# Tuning a nanobody against a MurR/RpiR family regulator

The target is a MurR/RpiR family transcriptional regulator from Shinella, possibly a single domain of it.

Target sequence: MEQPRDLAALKSAIASRLIALSDHHHRIARVAFERPEVIAFGTASSVAALFAVSPSTVIRLTKALGFVRFRDFRTLFREHLRRAAAGRRAIL

Starting nanobody, numbered sequentially like the target: EVQLVESGGGVVQPGGSLRLSCVASRIIVSEHWMAWYRQTPGNQRDWLATILDTGALYYADSVKGRFTVSRDNAKNTVYLQMNSLRPEDTALYYCRDYDNDYWGQGTLVTVSS

Structure prediction before any mutation:
């Protein structure tokens, strides 16, 4: 599976069932879309702790979503936050 | 190279407050993503808060409402105001420049009765 280019593409890939996710993986993905900062500023271990799963479970999710490393997965969320923040700079 | 120097740590009773400072050199803090982390022995560094170059603020759930990030661009300094401190806030606190992936040396905060 090719690496999604942005957060919208990732959400679409999951919704279209191109990726089979376990119940744990689905819960993690839902929170990530609702609170992207949890991924953007976290680690595989910190995310795992939040959901009471192993860090290897988080790594398997990132690979299932098409990312080579957790840092690549995290970069998608950081770019999303950067774009959202840039859109709110009108007064600065 | 970039240097980040944290200060303001110390010993404080539960319910107390501290303000940490991170003075930067060789970067302009208002042009970077700057963050605060903390670390207890034997554990990974935990993310606490980030201030983006635009001024947008993000906080971890564990500190939301108690900790506030701000910056003083004239002093090239990022602050972490910590209120309502708890014993579990005891840790070594680090400043981080996300854009260059640099860390400060850390400043120790101890919360004990």
């Amino acid at each position: 599976m090719e690496q999604p280019r942005d957060l919208a593409a990732l959400k679409s890939a999951i919704a279209s069932r191109l990726i089979a996710l376990s119940d744990h993986h689905h819960r993690i993905a839902r929170v990530a879309f609702e609170r992207p900062e949890v991924i953007a500023f976290g680690t595989a271990s910190s995310v795992a702790a939040l959901f009471a799963v192993s860090p290897s479970t988080v790594i398997r999710l990132t690979k299932a979503l098409g990312f080579v490393r957790f840092r690549d997965f995290r970069t998608l969320f950081r770019e999303h936050l950067r774009r959202a923040a840039a859109g709110r700079r009108a007064i600065l | 190279e970039v240097q980040l120097v944290e200060s303001g740590g110390g010993v404080v009773q539960p319910g107390g407050s501290l303000r940490l400072s991170c003075v930067a050199s060789r970067i302009i803090v208002s042009e970077h993503w700057m963050a605060w982390y903390r670390q207890t022995p034997g554990n990974q560094r935990d993310w606490l808060a980030t201030i983006l170059d635009t001024g947008a603020l993000y906080y971890a759930d564990s500190v939301k409402g108690r900790f506030t990030v701000s910056r003083d661009n004239a002093k090239n300094t990022v602050y972490l105001q910590m209120n309502s401190l708890r014993p579990e806030d005891t840790a070594l606190y680090y400043c981080r420049d996300y854009d260059n992936d640099y860390w400060g040396q850390g400043t120790l905060v101890t919360v004990s009765s």

All structures and binding effects here are computed, and only experiments could confirm them.

## Round 1

The starting design, our first reference, has no reliable placement on the target, so its CDR3 residue Tyr98 has no known partner. What does Tyr98Glu do?

Prediction: The design ranks better and becomes the reference. Glu98 forms a salt bridge with target Arg78, which probably helps anchor the nanobody.

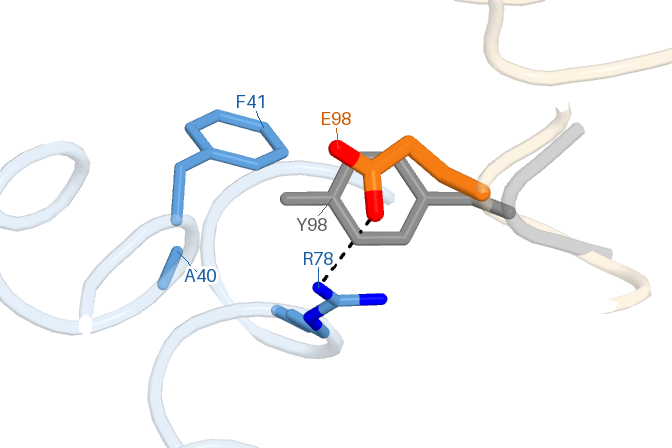
Tyr98Glu near target Phe41 and Arg78, with the old side chain gray, the new one orange and target residues blue. Throughout, dashed lines are the polar contacts of just the one model drawn; the discussion ignores those that don't recur across predictions.

## Round 2

In CDR2, neither Asp53 nor Ala56 makes steady contact with the target. How does the binder fare with Asp53Ile and Ala56Val?

Prediction: It ranks far worse and loses its defined pose. The earlier contacts don't explain this, and neither change can be singled out.

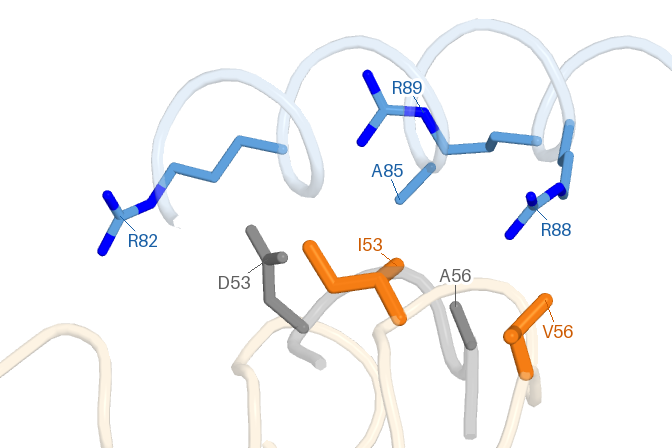
Asp53Ile and Ala56Val beside target Arg82, Ala85, Arg88 and Arg89.

## Round 3

Trp33 in CDR1 rests against target Phe41, Arg78 and Arg82. What follows from Trp33Phe, which keeps an aromatic side chain but shrinks it?

Prediction: The variant ranks far worse, with no reliable placement. This reference may depend on the broader surface of tryptophan.

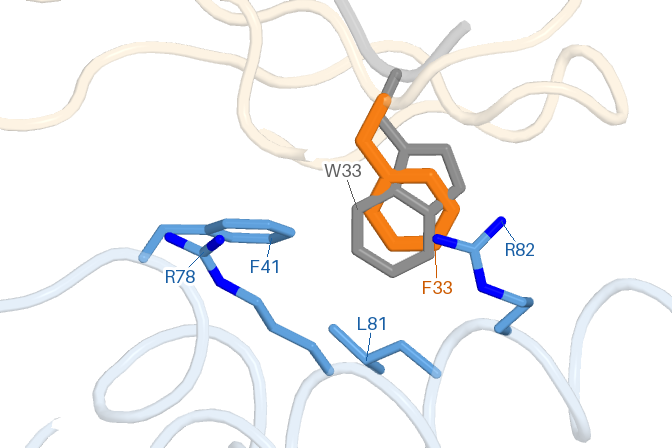
Trp33Phe among target Phe41, Arg78, Leu81 and Arg82.

## Round 4

The binder's Tyr58 lies against target Glu37, Phe41 and Leu81, while its Arg96, in CDR3, sits near the like-charged target Arg78. What is the effect of Tyr58His with Arg96His?

Prediction: The pair ranks far worse, and the pose becomes uncertain. Lost tyrosine packing could outweigh any relief from repulsion, though either change may be responsible.

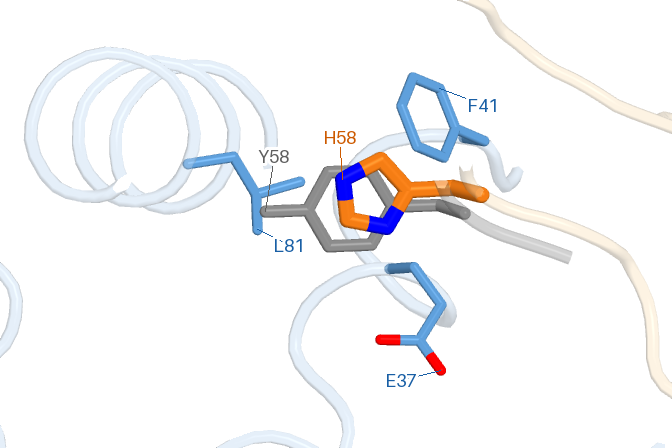
Tyr58His with target Glu37, Phe41 and Leu81.

## Round 5

The binder's Ala56 has no steady partner, and its Arg96 remains close to target Arg78. What happens with Ala56Met and the charge reversal Arg96Glu?

Prediction: No convincing complex emerges, and the design ranks far worse. An acid near an arginine looks attractive, but binder Arg96 may have a structural role that its target contacts don't reveal. The accompanying methionine leaves that unproven.

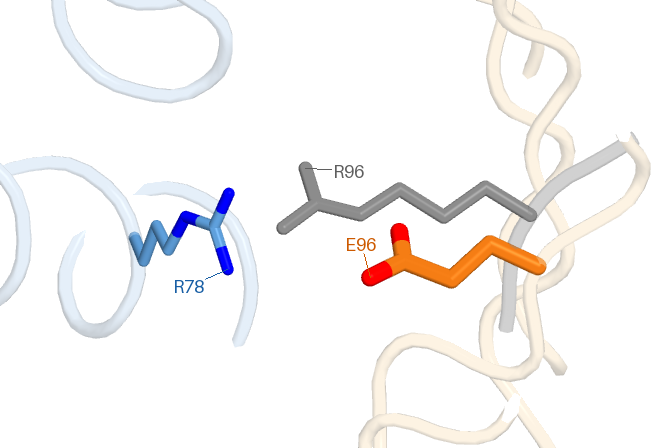
Arg96Glu beside target Arg78.

## Round 6

Thr54 in CDR2 touches target Ala85, and binder Tyr58 covers target Glu37, Phe41 and Leu81. How do Thr54Tyr and Tyr58Ala work together?

Prediction: They rank far worse, leaving the placement unresolved. A ring at 54 may crowd the target helix, alanine at 58 may leave a gap, or both.

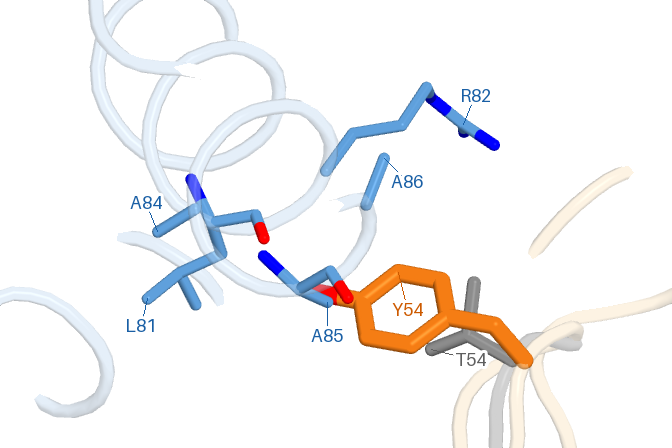
Thr54Tyr laid onto the reference pose, near target Leu81, Arg82 and Ala85.

## Round 7

The binder's Thr54 meets target Ala85, and its Glu98 pairs with target Arg78. What comes of Thr54Asp and Glu98Ile, which add an acid to one loop and remove one from another?

Prediction: This design ranks better and is the new reference. Asp54 keeps the Ala85 contact and forms a salt bridge with target Arg88, while Ile98 settles against target Phe41. The binder's framework Tyr37 also gains a hydrogen bond to the Phe41 backbone. Both new side chains seem well matched to their surroundings, but their contributions cannot be separated.

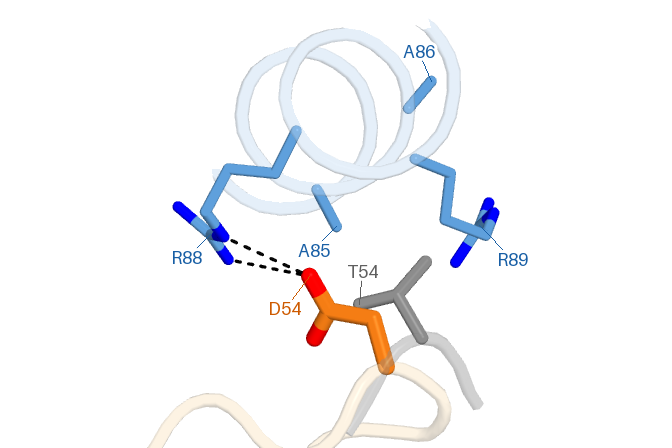
Thr54Asp with target Ala85, Arg88 and Arg89.

## Round 8

Leu52 in CDR2 only grazes target Phe41, Leu81, Ala85 and Arg88. Where does the bulkier Leu52Trp leave the design?

Prediction: It ranks far worse, without a dependable pose. Light contact need not mean spare room, and tryptophan probably doesn't fit here.

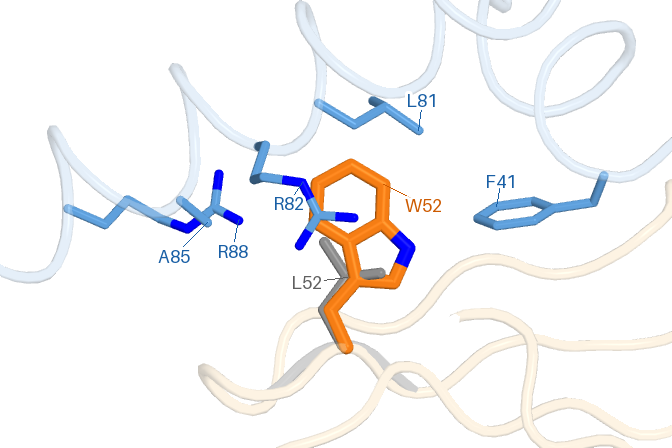
Leu52Trp laid onto the reference pose, among target Phe41, Leu81, Ala85 and Arg88.

## Round 9

The binder's Asp54 touches target Ala85 and pairs with target Arg88. Does the extra length of Asp54Glu matter?

Prediction: The ranking is about the same, so the reference keeps Asp54. Glutamate preserves both interactions and also reaches target Arg89, without evident benefit.

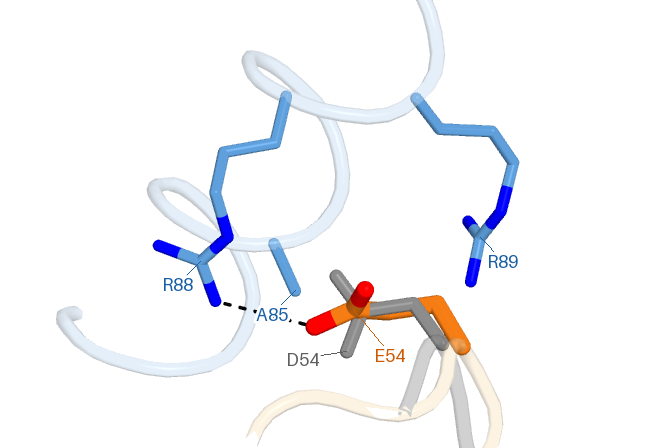
Asp54Glu beside target Ala85, Arg88 and Arg89.

## Round 10

The binder's Trp33 now contacts target Phe41, Arg78, Leu81 and Arg82, and its Ala56 brushes target Arg88. What does Trp33Phe do when joined by Ala56Leu?

Prediction: The combination ranks better, and both changes enter the reference. Phe33 keeps its partners except Arg78, which binder Ile98 now touches. Leu56 lies against Arg88, and binder Asp53 gains a salt bridge with Arg82. Since Trp33Phe alone ranked far worse in round 3, its effect apparently depends on Leu56, the round 7 changes, or both.

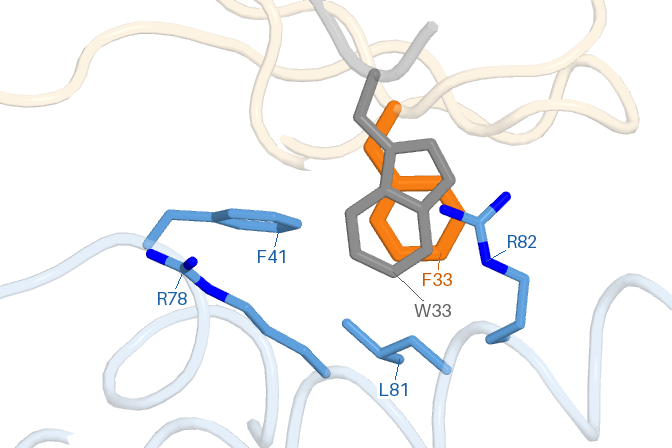
Trp33Phe with target Phe41, Arg78, Leu81 and Arg82.

## Round 11

Asp99 in CDR3 forms a salt bridge with target Arg82. What if Asp99Phe puts a ring in place of the charge?

Prediction: The variant ranks about level with the reference, and Asp99 stays. Phe99 leans on target Arg78 and Arg82, but binder Asp53 also loses its bridge to Arg82. The added packing may roughly offset the lost charge pairing.

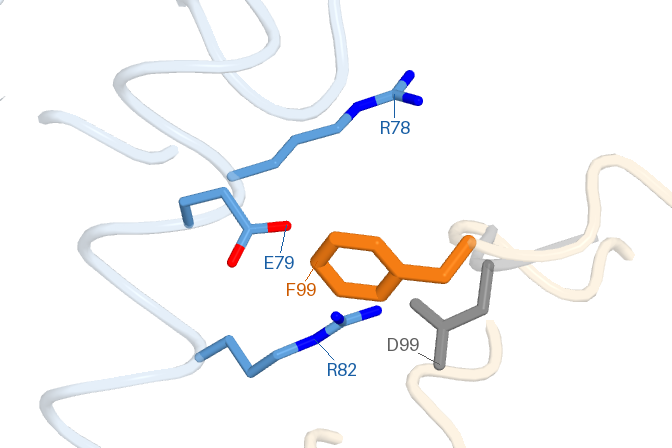
Asp99Phe near target Arg78, Glu79 and Arg82.

## Round 12

The binder's Leu56 rests on target Arg88. How does the aromatic Leu56Tyr compare?

Prediction: Tyrosine ranks better and is carried forward. It still contacts Arg88, although binder Asp54 loses a contact with target Arg89. A flat ring may suit arginine's planar, charged end more than leucine does.

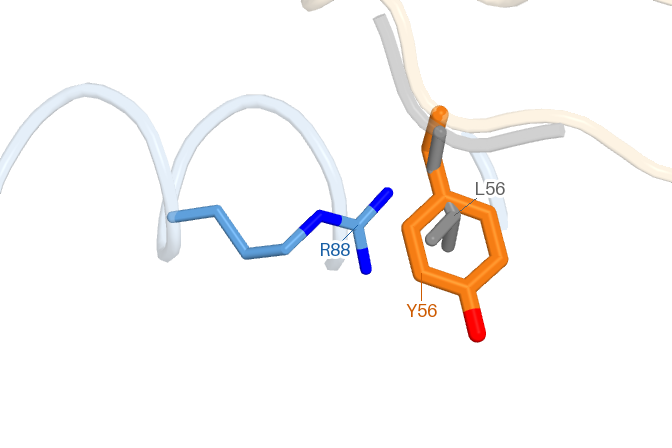
Leu56Tyr beside target Arg88.

## Round 13

In CDR2, Thr50 touches target Phe41, while Asp53 pairs with target Arg82 and hydrogen-bonds through its backbone to target Arg89. What results from Thr50Tyr and Asp53Trp?

Prediction: The design ranks far worse and has no settled pose. Crowding by either ring, or removal of the acid facing Arg82, could account for it.

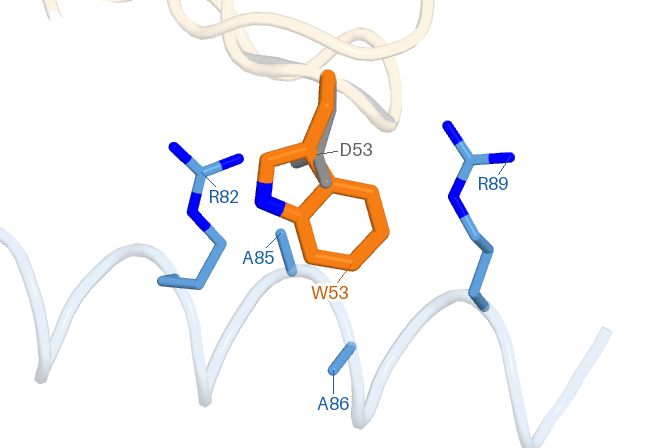
Asp53Trp laid onto the reference pose, near target Arg82, Ala85 and Arg89.

## Round 14

The binder's Asp54 still meets target Ala85 and Arg88, now with Phe33 and Tyr56 in the nanobody. How does Asp54Glu fare in this setting?

Prediction: This time it ranks far worse. Glu54 keeps the Ala85 contact and the Arg88 salt bridge, but binder Asp53 loses its backbone hydrogen bond to target Arg89. The revised loop may be less tolerant of extra length than in round 9, though the contacts hardly explain so large a drop.

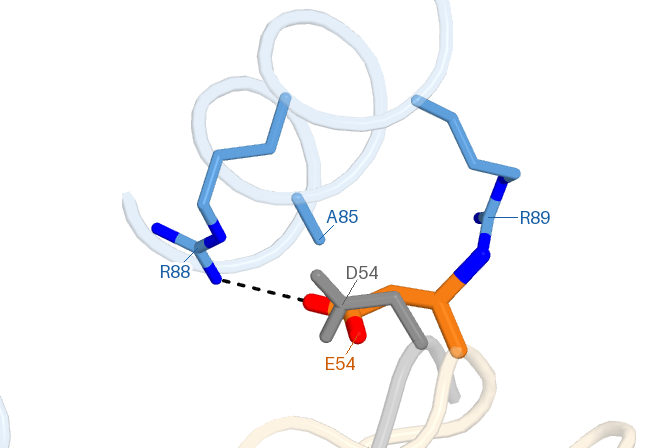
Asp54Glu with target Ala85, Arg88 and Arg89.

## Round 15

The binder's Tyr58 sits against target Glu37 and Leu81. What does Tyr58Asp do on its own?

Prediction: The pose becomes unreliable, and the variant ranks far worse. Aspartate removes the ring and may repel Glu37. Histidine and alanine here also belonged to designs that ranked far worse, which suggests the tyrosine's packing matters.

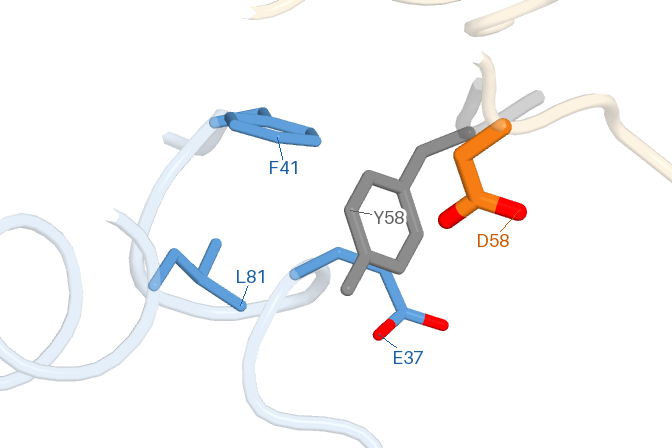
Tyr58Asp near target Glu37, Phe41 and Leu81.

## Round 16

The binder's Thr50 contacts target Phe41, and its Leu52 lightly touches target Phe41, Leu81, Ala85 and Arg88. What happens when Thr50Tyr enlarges one and Leu52Val trims the other?

Prediction: The result ranks far worse, with no trustworthy placement. Tyr50 is shared with round 13, making crowding against Phe41 plausible, but it is never tested alone.

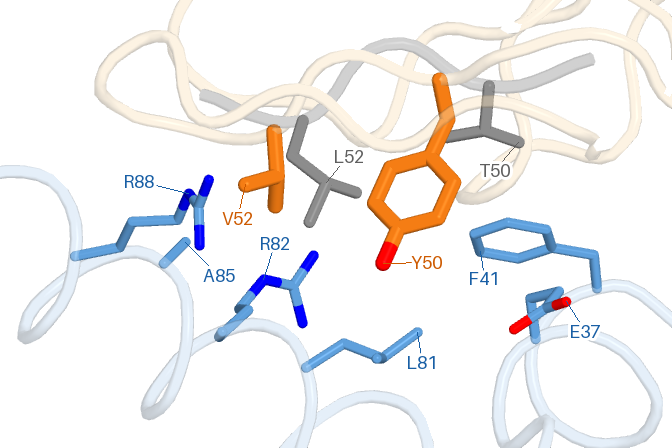
Thr50Tyr and Leu52Val with target Glu37, Phe41, Leu81, Ala85 and Arg88.

## Round 17

The binder's Tyr56 lies along target Arg88. What is the effect of the long, positive side chain of Tyr56Arg?

Prediction: It ranks worse. Arg56 hydrogen-bonds to the backbone of target Leu81 and touches target Ala85. However, binder Asp54 loses its salt bridge with Arg88, and binder Asp53 its backbone bond to target Arg89. The added positive charge probably disturbs this arginine-rich patch.

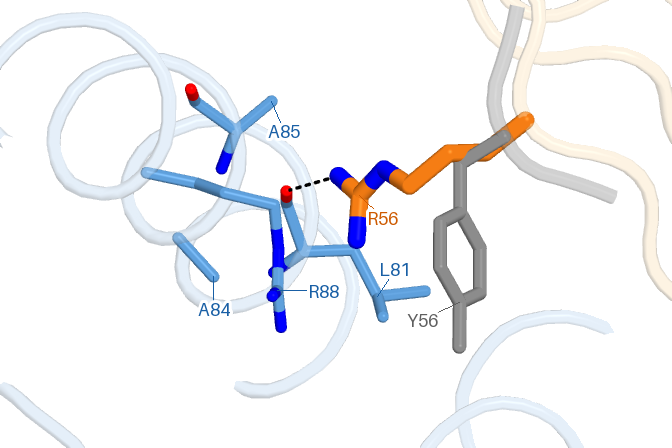
Tyr56Arg among target Leu81, Ala85 and Arg88.

## Round 18

The binder's Ile98 nestles against target Phe41 and Arg78. How does the larger Ile98Phe compare?

Prediction: Phenylalanine ranks far worse. It keeps the same partners, while binder Asp54 gains contact with target Arg89 and binder Tyr58 with target Phe41. Framework Gln44, though, loses its hydrogen bond to target Ser45. The ring may shift the nanobody's seating, but the contacts explain the size of the drop poorly.

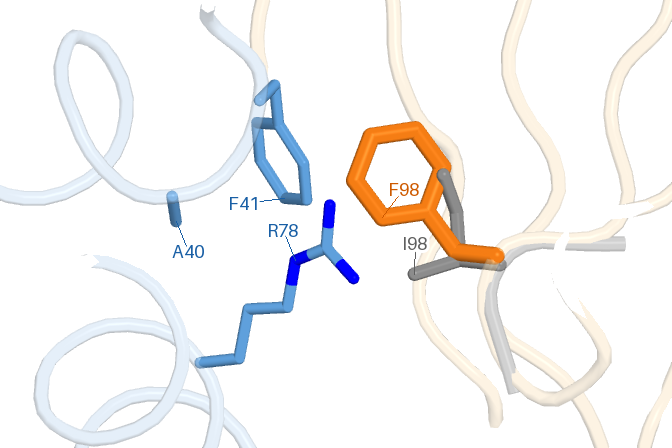
Ile98Phe beside target Ala40, Phe41 and Arg78.

## What this target wants from a binder

The best design is the reference from round 12, carrying Trp33Phe, Thr54Asp, Ala56Tyr and Tyr98Ile. It ranks far better than the start, and its interface is predicted with confidence.

Final sequence: EVQLVESGGGVVQPGGSLRLSCVASRIIVSEHFMAWYRQTPGNQRDWLATILDDGYLYYADSVKGRFTVSRDNAKNTVYLQMNSLRPEDTALYYCRDIDNDYWGQGTLVTVSS

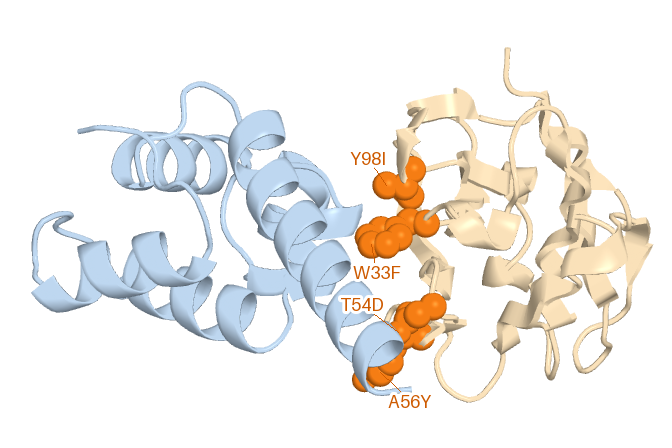
The final complex, with the target pale blue, the binder pale orange and side chains that differ from the start as orange spheres.

The predictions favor close-fitting, uncharged side chains around target Phe41 and Leu81. The binder's Phe33, Trp47, Thr50 and Ile98 surround Phe41, while its Tyr58 covers Leu81 and target Glu37. The framework adds hydrogen bonds from Tyr37 to the Phe41 backbone and from Gln44 to target Thr43 and Ser45, plus a salt bridge from Asp61 to target Arg35.

Along the target's arginine-rich helix, the predictions favor short acids and an aromatic ring. The binder's Asp53 and Asp99 pair with Arg82, although phenylalanine at 99 ranks similarly. Its Asp54 pairs with Arg88, and its Tyr56 lies against that same arginine. Designs that keep the Asp53 backbone bond to target Arg89 also tend to fare well at the later stages.

The predictions argue against large rings at binder positions 52 and 98, and less certainly at 50 and 53. They also disfavor arginine at 56, replacing Tyr58, and glutamate at 54 in the final setting. Binder Arg96 remains despite its like-charged neighbor, since both paired changes that remove it rank far worse. Finally, as positions 33 and 54 show, a change's predicted effect on binding can depend strongly on the rest of the design.